Mutations in a minibinder against TrkA N-terminal domain protein

The target is TrkA N-terminal domain protein, from Erysipelothrix.
Target sequence: MTNKTVAILGLGLFGASIAKTLARHKVDVIAMDSKMERVEEVANLVEHAVQADFTKLEQLEAADVANADIAIIASGERLESTILGVLNLKKLGCKHVIVKTKNMDYYEVLKKVGADRVVLPEVEMGKRLANEIAKHSVIDALRIDDRYNIVEIHALSSWYGRSINDLNLRQEYGFNILGMKCDNNQEFQILVSPEYKVREGDLFFVLVEEKDLQRFNDLEDHNE
Starting binder: MNLEQLAARYYEIKAELEKGGHTYEELYRLWFMLIVLYFDFLKEIRRNIAEGNVELVAKYVGTGEETEEAIKTTYRELIRMAEEANQ

This is the structural model for those sequences.
Amino acid sequence: MTNKTVAILGLGLFGASIAKTLARHKVDVIAMDSKMERVEEVANLVEHAVQADFTKLEQLEAADVANADIAIIASGERLESTILGVLNLKKLGCKHVIVKTKNMDYYEVLKKVGADRVVLPEVEMGKRLANEIAKHSVIDALRIDDRYNIVEIHALSSWYGRSINDLNLRQEYGFNILGMKCDNNQEFQILVSPEYKVREGDLFFVLVEEKDLQRFNDLEDHNE
Amino acid sequence: MNLEQLAARYYEIKAELEKGGHTYEELYRLWFMLIVLYFDFLKEIRRNIAEGNVELVAKYVGTGEETEEAIKTTYRELIRMAEEANQ
């Protein structure tokens, strides 16, 4: 039996939930927070719960975090502390570092200092809920570099029945079509014909500059 | 597709990428497959968090990160190849 060890750094609501759930699944958990009351809330549920400051390398070493297969910095409140945590985890040789942040502006910095994955749970869940309520077209986005996003987007109802050529998506929206996928199958097309007529349920993947994406989102909000 | 199936698909694409020697069109296709896969990973990760399946998330989050990095690496190579073709 191969045991995974997961270190959870920060035991607020997000971190505590992860620690408790992993423990129920018999995963070895090293849980820590600088506040003892947070440590005490999980102490009976995980194998190792310690009061520690993850910005201090020696305290991470003492908690045996170097043996973790995955380390999660679940506290996203202070960028300074989060950066130090990432650097310390990389110094310890942790193979996979996941970092929570509440602020999208910090995504690039955290990736640059060595985070293998950056998550924004509140932002992602807020966007998902808002999109469900508002029927917004943008589903997901990936920032691929400093200028560009790859965006997954529902075909707009104003596009239905019109050809790609007639829509002129590059000029109207700044959208460069990378490919598309029909809603109800797993097949995709990367060479979308200019004569293709858009249907309800079509999903498009587009390359778009950040400024154009912001302009598009502003326009959808005004149509409310 | 569930997280296990998505991870298996990633490793298939990764193996194909590692062969090297792709034409621009072949690499573009692999790149687009990674993009679709990545957004499916995001959806499955969110679903599994909501369902309390955090062990599965922890097991496969690294594969999602590898997929994201492969998208960026392959994008840079596609750009490089397009620039060489224009010289």
Every structure here is a computed model, and every verdict on binding is inferred from such models; nothing has been measured.

Q: The starting design is the first incumbent. Take F32L + K43F, both on the binder's helix 2. Phe32 packs against the target's Leu178, Gly179, Phe188, Ile190 and Phe205, while Lys43 forms salt bridges with the target's Asp140 and Glu152. Is this variant worse at binding than the incumbent?

A: Yes, far worse by prediction, so the incumbent stays. Leu32 keeps Leu178, Phe188 and Ile190 but loses Gly179 and Phe205, and Phe43 only grazes the target's Arg128. Binder Tyr28 also loses its hydrogen bond to the backbone of Leu178. A smaller side chain at 32 and a lost positive charge at 43 both plausibly hurt, but the pair cannot be separated here.

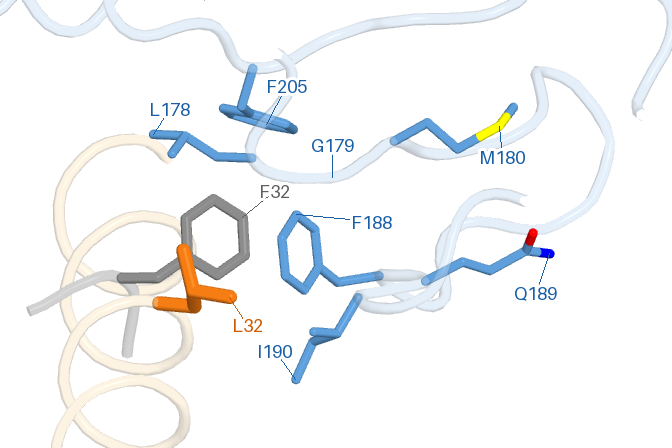
Close-up of F32L, with the old side chain in gray, the new one in orange and target residues, including Leu178, Phe188, Ile190 and Phe205, in blue. Each close-up shows one of several predicted models, with close polar atoms joined by dashes; the description keeps to bonds found in a majority of the models.

Q: Rank W31V + I71L against the incumbent: which binds the target more strongly? Trp31, on helix 2, packs on the target's Ile144, Ile150 and Leu178. Ile71, on helix 3, packs on the target's Leu142.

A: The incumbent is predicted to bind more strongly, and it stays. Val31 has no steady contact with the target, whereas Leu71 keeps Leu142 and adds Ile144. The visible loss is therefore at position 31, where a small side chain probably cannot replace the broad, greasy surface of Trp. With both mutations made together, that remains an inference.

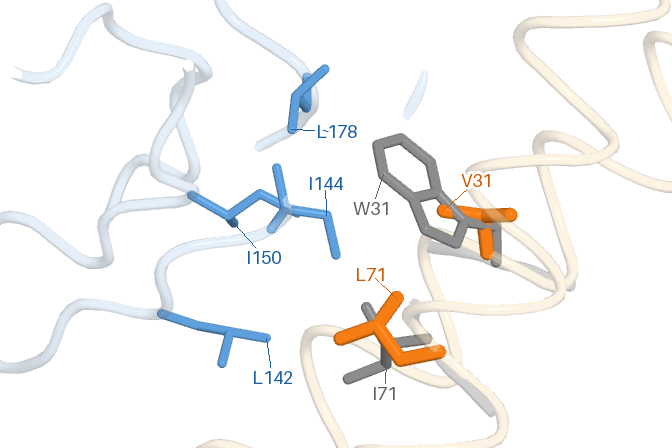
Close-up of W31V and I71L, with the target's Leu142, Ile144, Ile150 and Leu178.

Q: Statement: Y28L + E65W would impair recognition of the target. True? Tyr28, on helix 2, makes a side-chain hydrogen bond to the backbone of the target's Leu178 and packs on Leu178 and Ile190. Glu65, on helix 3, forms a salt bridge with the target's Lys111.

A: True; recognition is predicted to be impaired, and the incumbent stays. Leu28 makes only slight contact with Ile190, and Trp65 packs on Arg117 in place of the salt bridge. Binder Tyr75 gains a hydrogen bond to Asp145, but binder Lys43 loses its salt bridge with Asp140. Polar contacts lost at both mutated positions may outweigh the gain, though this variant cannot say which mutation matters more.

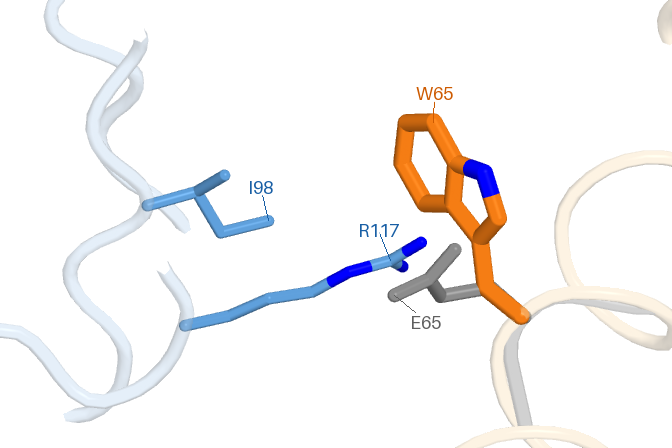
Close-up of E65W, with the target's Ile98 and Arg117.

Q: Predict the direction in which V54F shifts affinity for the target. Val54, on helix 3, sits at the margin, in only slight contact with the target's Ile18 and Leu22.

A: Neither direction; affinity is predicted to stay about the same, and the incumbent is kept. Phe54 has no steady contact with the target. With so little contact there to begin with, the position probably has little to lose.

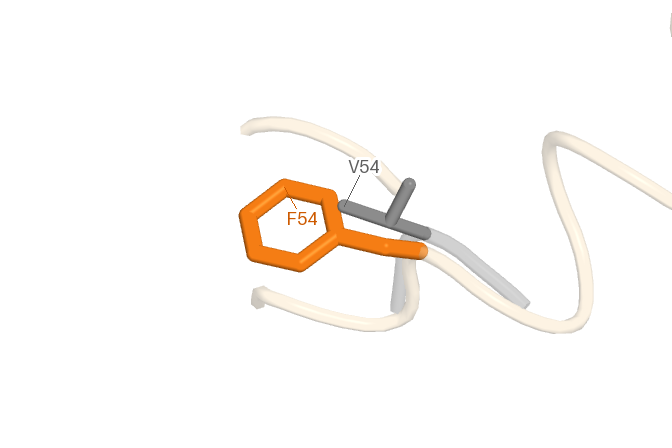
Close-up of V54F, where no target residue is close enough to be drawn.

Q: Should Y28L be avoided? This is one of the mutations from the earlier pair, now made alone. Tyr28 still offers its hydrogen bond to the backbone of Leu178 and its packing on Leu178 and Ile190.

A: Yes, binding is predicted to drop, and the incumbent stays. Leu28 has no steady contact with the target. Binder Val36 gains packing on the target's Phe188, but that does not rescue the variant. Leu is greasy but cannot make the hydrogen bond and has no aromatic ring, which probably explains the loss. On its own, then, this mutation is enough to weaken the predicted binding.

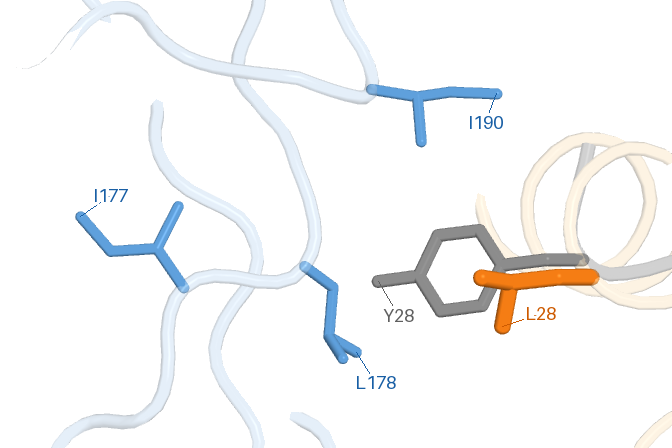
Close-up of Y28L, with the target's Ile177, Leu178 and Ile190.

Q: State whether Y28I + F32V is favourable or unfavourable for binding. The two side chains are neighbours on helix 2. Tyr28 contributes its hydrogen bond and packing at Leu178 and Ile190, and Phe32 reaches Leu178, Gly179, Phe188, Ile190 and Phe205.

A: Unfavourable, by prediction; the incumbent stays. Ile28 makes no steady contact, and Val32 keeps only Phe188. The modelled pose shifts, and a new hydrogen bond from binder Tyr75 to Asp145 does not make up the difference. Replacing two aromatic side chains with small aliphatic ones probably strips away too much contact, although the shares of the two mutations are not separated.

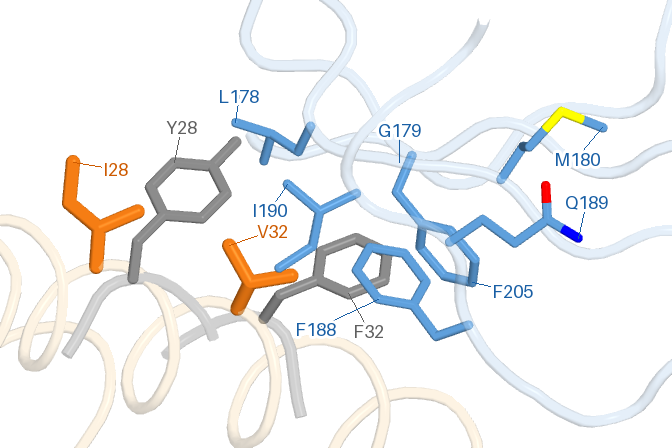
Close-up of Y28I and F32V, with target residues including Leu178, Phe188, Ile190 and Phe205.

Q: Is the R46I + V61I variant worse at binding than the incumbent? Arg46, on helix 2, forms a salt bridge with the target's Asp140 but also lies near the like-charged Arg128. Val61, on helix 3, packs on the target's Arg117.

A: No, the two are predicted to be comparable, and the incumbent is kept. Ile46 packs on Ala130, Ile61 has no steady contact, and the pose shifts. The lost salt bridge may be offset by relief from the nearby like charge and by the new greasy contact. Binder Lys43 also still holds Asp140.

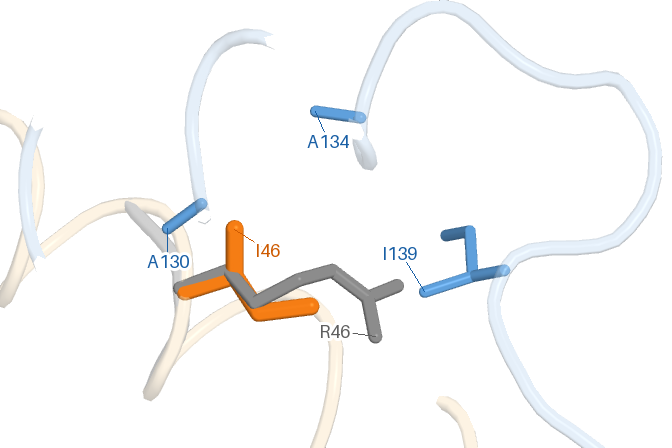
Close-up of R46I, with the target's Ala130, Ala134 and Ile139.

Q: Rank F32L + E65R against the incumbent: which binds the target more strongly? Phe32 has its five packing partners on the target, and Glu65 has its salt bridge with Lys111.

A: The incumbent is predicted to be the stronger binder, and it stays. Leu32 again loses Gly179 and Phe205, while Arg65 makes no steady contact. The pose shifts, and Tyr28 loses both its hydrogen bond and its packing on Ile190. Less bulk at 32 is one likely cause; a positive charge at 65, facing Lys111, may be another.

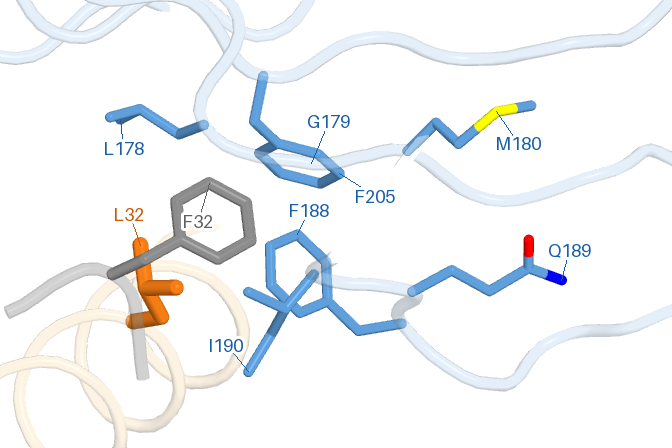
Close-up of F32L, here from the pair with E65R, with target residues including Leu178, Phe188, Ile190 and Phe205.

Q: Statement: R29H + F39M would impair recognition of the target. True? Both residues are on helix 2. Arg29 packs on the target's Ile190, and Phe39 covers Asp140, Ala141, Leu142, Ile150, Glu152 and Phe205.

A: Not true; recognition is predicted to hold steady, and the incumbent is kept. His29 keeps Ile190 and adds Phe188, while Met39 loses only Leu142. Met is also long and greasy, so it probably covers much the same surface as Phe.

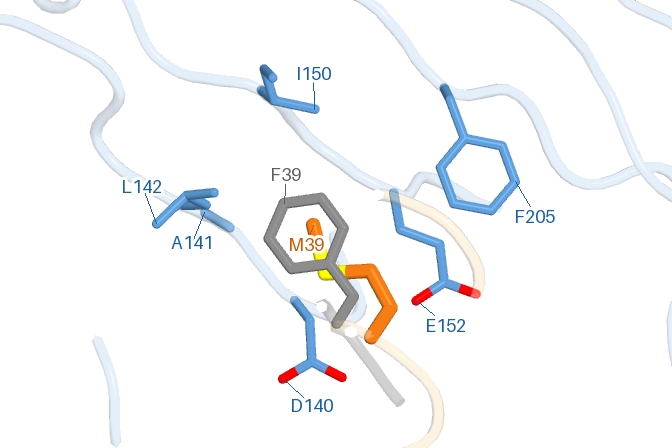
Close-up of F39M, with the target's Asp140, Ala141, Leu142, Ile150, Glu152 and Phe205.

Q: Predict the direction in which G64A + T74I shifts affinity for the target. Both residues are on helix 3, and neither has steady contact with the target.

A: Upward; affinity is predicted to rise, and this variant becomes the new incumbent. Neither Ala64 nor Ile74 gains a steady contact, so the interface does not explain the result. Ala suits a helix better than Gly, so a steadier binder is one possibility, but the two mutations are not separated.

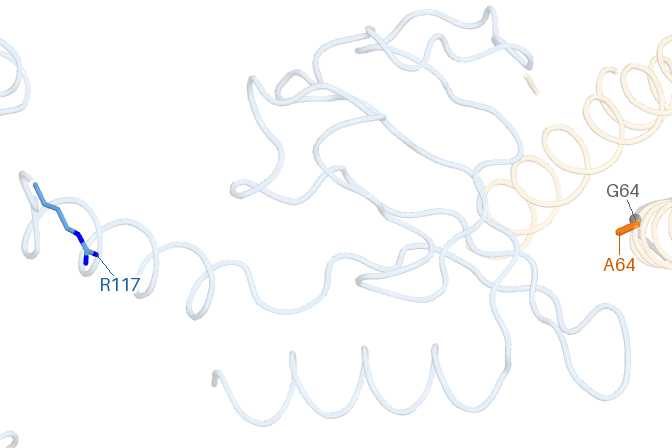
Close-up of G64A, with the target's Arg117.

Q: Should V36L be avoided? It is made on the new incumbent, which carries G64A + T74I. Val36, on helix 2, packs on the target's Phe205.

A: No, it is predicted to improve binding, and it is carried forward. Leu36 keeps Phe205 and adds Lys181 and Phe188, and binder Arg29 now packs on Phe188 too. The slightly larger greasy side chain probably fills more of the space beside these two Phe residues.

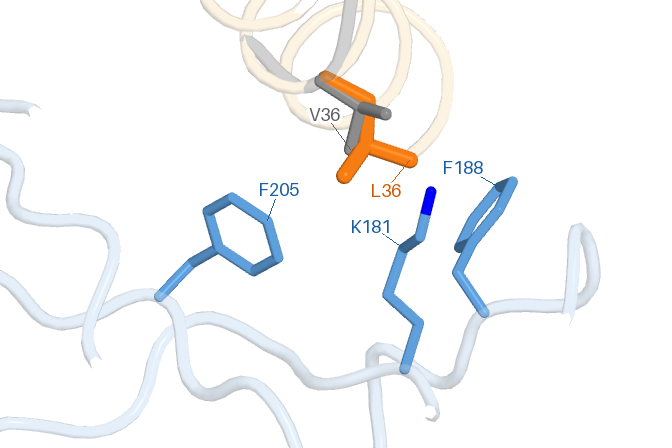
Close-up of V36L, with the target's Lys181, Phe188 and Phe205.

Q: State whether F32W is favourable or unfavourable for binding. Phe32 still packs on Leu178, Gly179, Phe188, Ile190 and Phe205, and this mutation swaps one aromatic side chain for a larger one.

A: Unfavourable, and by a large margin in the prediction; the incumbent stays. Trp32 loses Gly179 and Ile190, and the pose shifts. Tyr28 loses its hydrogen bond, and Trp31 its packing on Leu178. Tyr75 gains a hydrogen bond to Asp145, which is not enough. Trp is probably too big for this site, so aromatic character alone does not suffice.

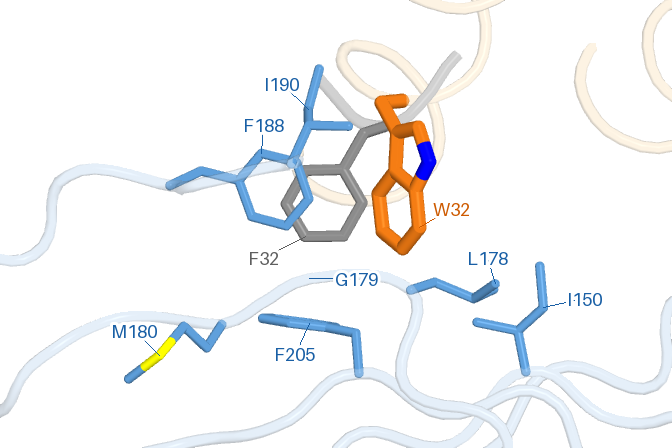
Close-up of F32W, with target residues including Ile150, Leu178, Phe188, Ile190 and Phe205.

Q: Is the V61E variant worse at binding than the incumbent? In the current model Val61, on helix 3, has no steady contact with the target.

A: No, it is predicted to be better, and it becomes the new incumbent. Glu61 makes no steady contact either, though the pose shifts, so the contacts do not explain the gain. The target's Arg117, which Val61 touched in the starting model, is positively charged, and a loose attraction to the new negative charge is possible.

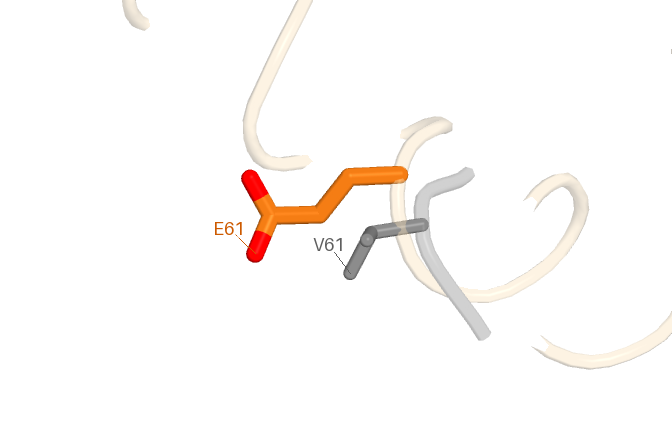
Close-up of V61E, where no target residue is close enough to be drawn.

Q: Rank F32M + L36V against the incumbent: which binds the target more strongly? Phe32 has its usual five partners, and Leu36 packs on Lys181, Phe188 and Phe205.

A: The incumbent is predicted to bind more strongly, and it stays. Met32 loses Gly179 and Phe205, Val36 loses Lys181, and Arg29 no longer packs on Phe188. Both positions give up greasy contact, which probably accounts for the drop, in shares that cannot be assigned.

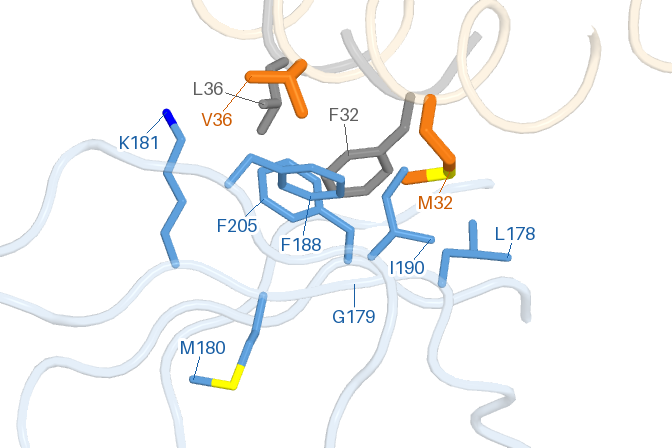
Close-up of F32M and L36V, with target residues including Leu178, Lys181, Phe188, Ile190 and Phe205.

Q: Statement: R46M would impair recognition of the target. True? Arg46 forms a salt bridge with Asp140, and in the current model it is no longer close to Arg128.

A: True; recognition is predicted to be impaired, and the incumbent stays. Met46 packs on Met125 and Arg128, but Lys43 loses its salt bridge with Asp140 as well. That leaves Asp140 without either positive partner, a likely reason why this variant falls behind while R46I + V61I, which kept the Lys43 bridge, held level.

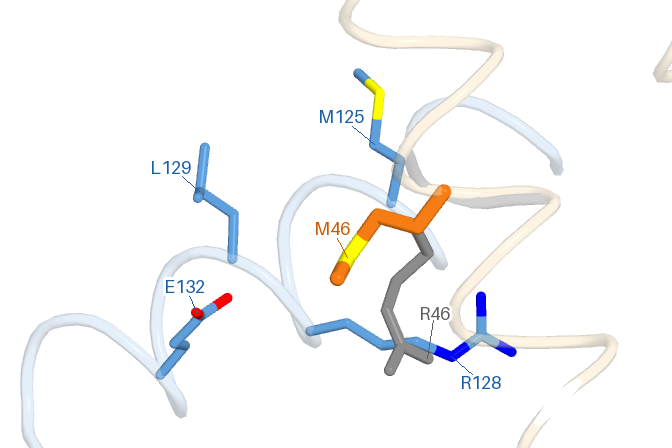
Close-up of R46M, with the target's Met125, Arg128, Leu129 and Glu132.

Q: Predict the direction in which I35A shifts affinity for the target. Ile35, on helix 2, packs on the target's Ile150.

A: Downward; affinity is predicted to drop, and the incumbent stays. Ala35 makes only slight contact with Ile150. Its side chain is probably too small to fill the space that Ile occupied.

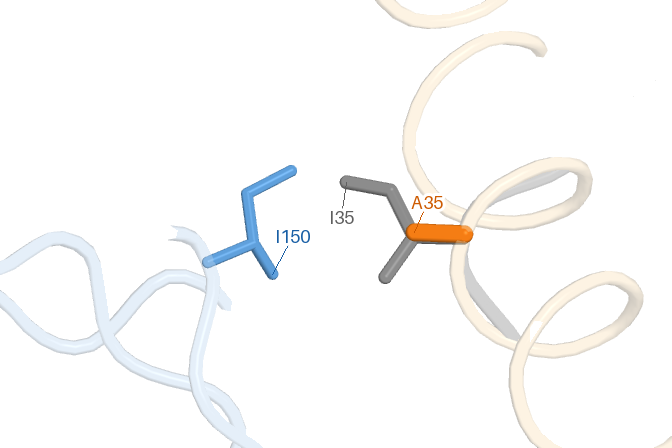
Close-up of I35A, with the target's Ile150.

The best design overall is therefore the one carrying G64A + T74I + V36L + V61E, predicted to bind far better than the starting design.
Final binder: MNLEQLAARYYEIKAELEKGGHTYEELYRLWFMLILLYFDFLKEIRRNIAEGNVELVAKYEGTAEETEEAIKTIYRELIRMAEEANQ

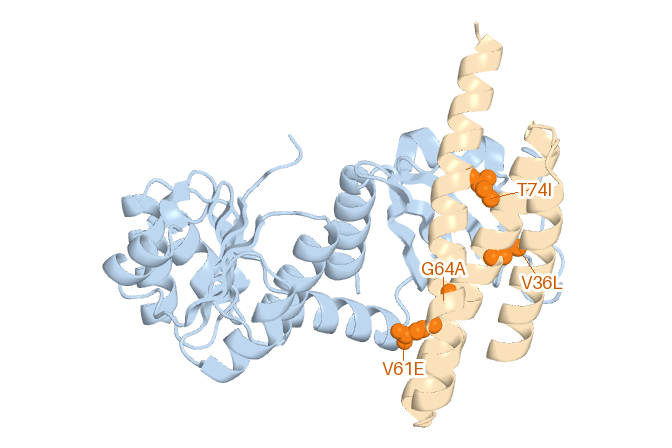
The whole final complex, with the target in pale blue, the binder in pale orange and the side chains that differ from the start as orange spheres.

What does this target want from a binder? The predictions favor a helix that lays a greasy, partly aromatic face across Leu178, Phe188, Ile190 and Phe205, with positive charge at the end near Asp140 and Glu152. Position 32 is the most demanding: every variant with Leu, Val, Met or Trp there is predicted to be worse, and Trp fails even alone, so Phe is the side chain to keep. Position 28 favors Tyr, which combines a ring with a hydrogen bond; Leu alone weakens the prediction. Position 36 favors Leu over Val, and position 35 needs more bulk than Ala. Position 39 seems to tolerate Met, at least alongside R29H.

Other lessons are less certain. Trp31 and Lys43 look worth keeping for their contacts, but each was changed only alongside another residue. At 46, Arg is preferred to Met, while Ile came out level in a pair, so the safer course is to keep Asp140 matched with positive charge. Glu65 was also replaced only in pairs, both predicted to be worse. On helix 3, Glu61 and the Ala64 and Ile74 pair are favored without steady contacts to explain them. The main things to avoid are trimming the greasy face, overfilling the site of Phe32, and leaving Asp140 without a positive partner.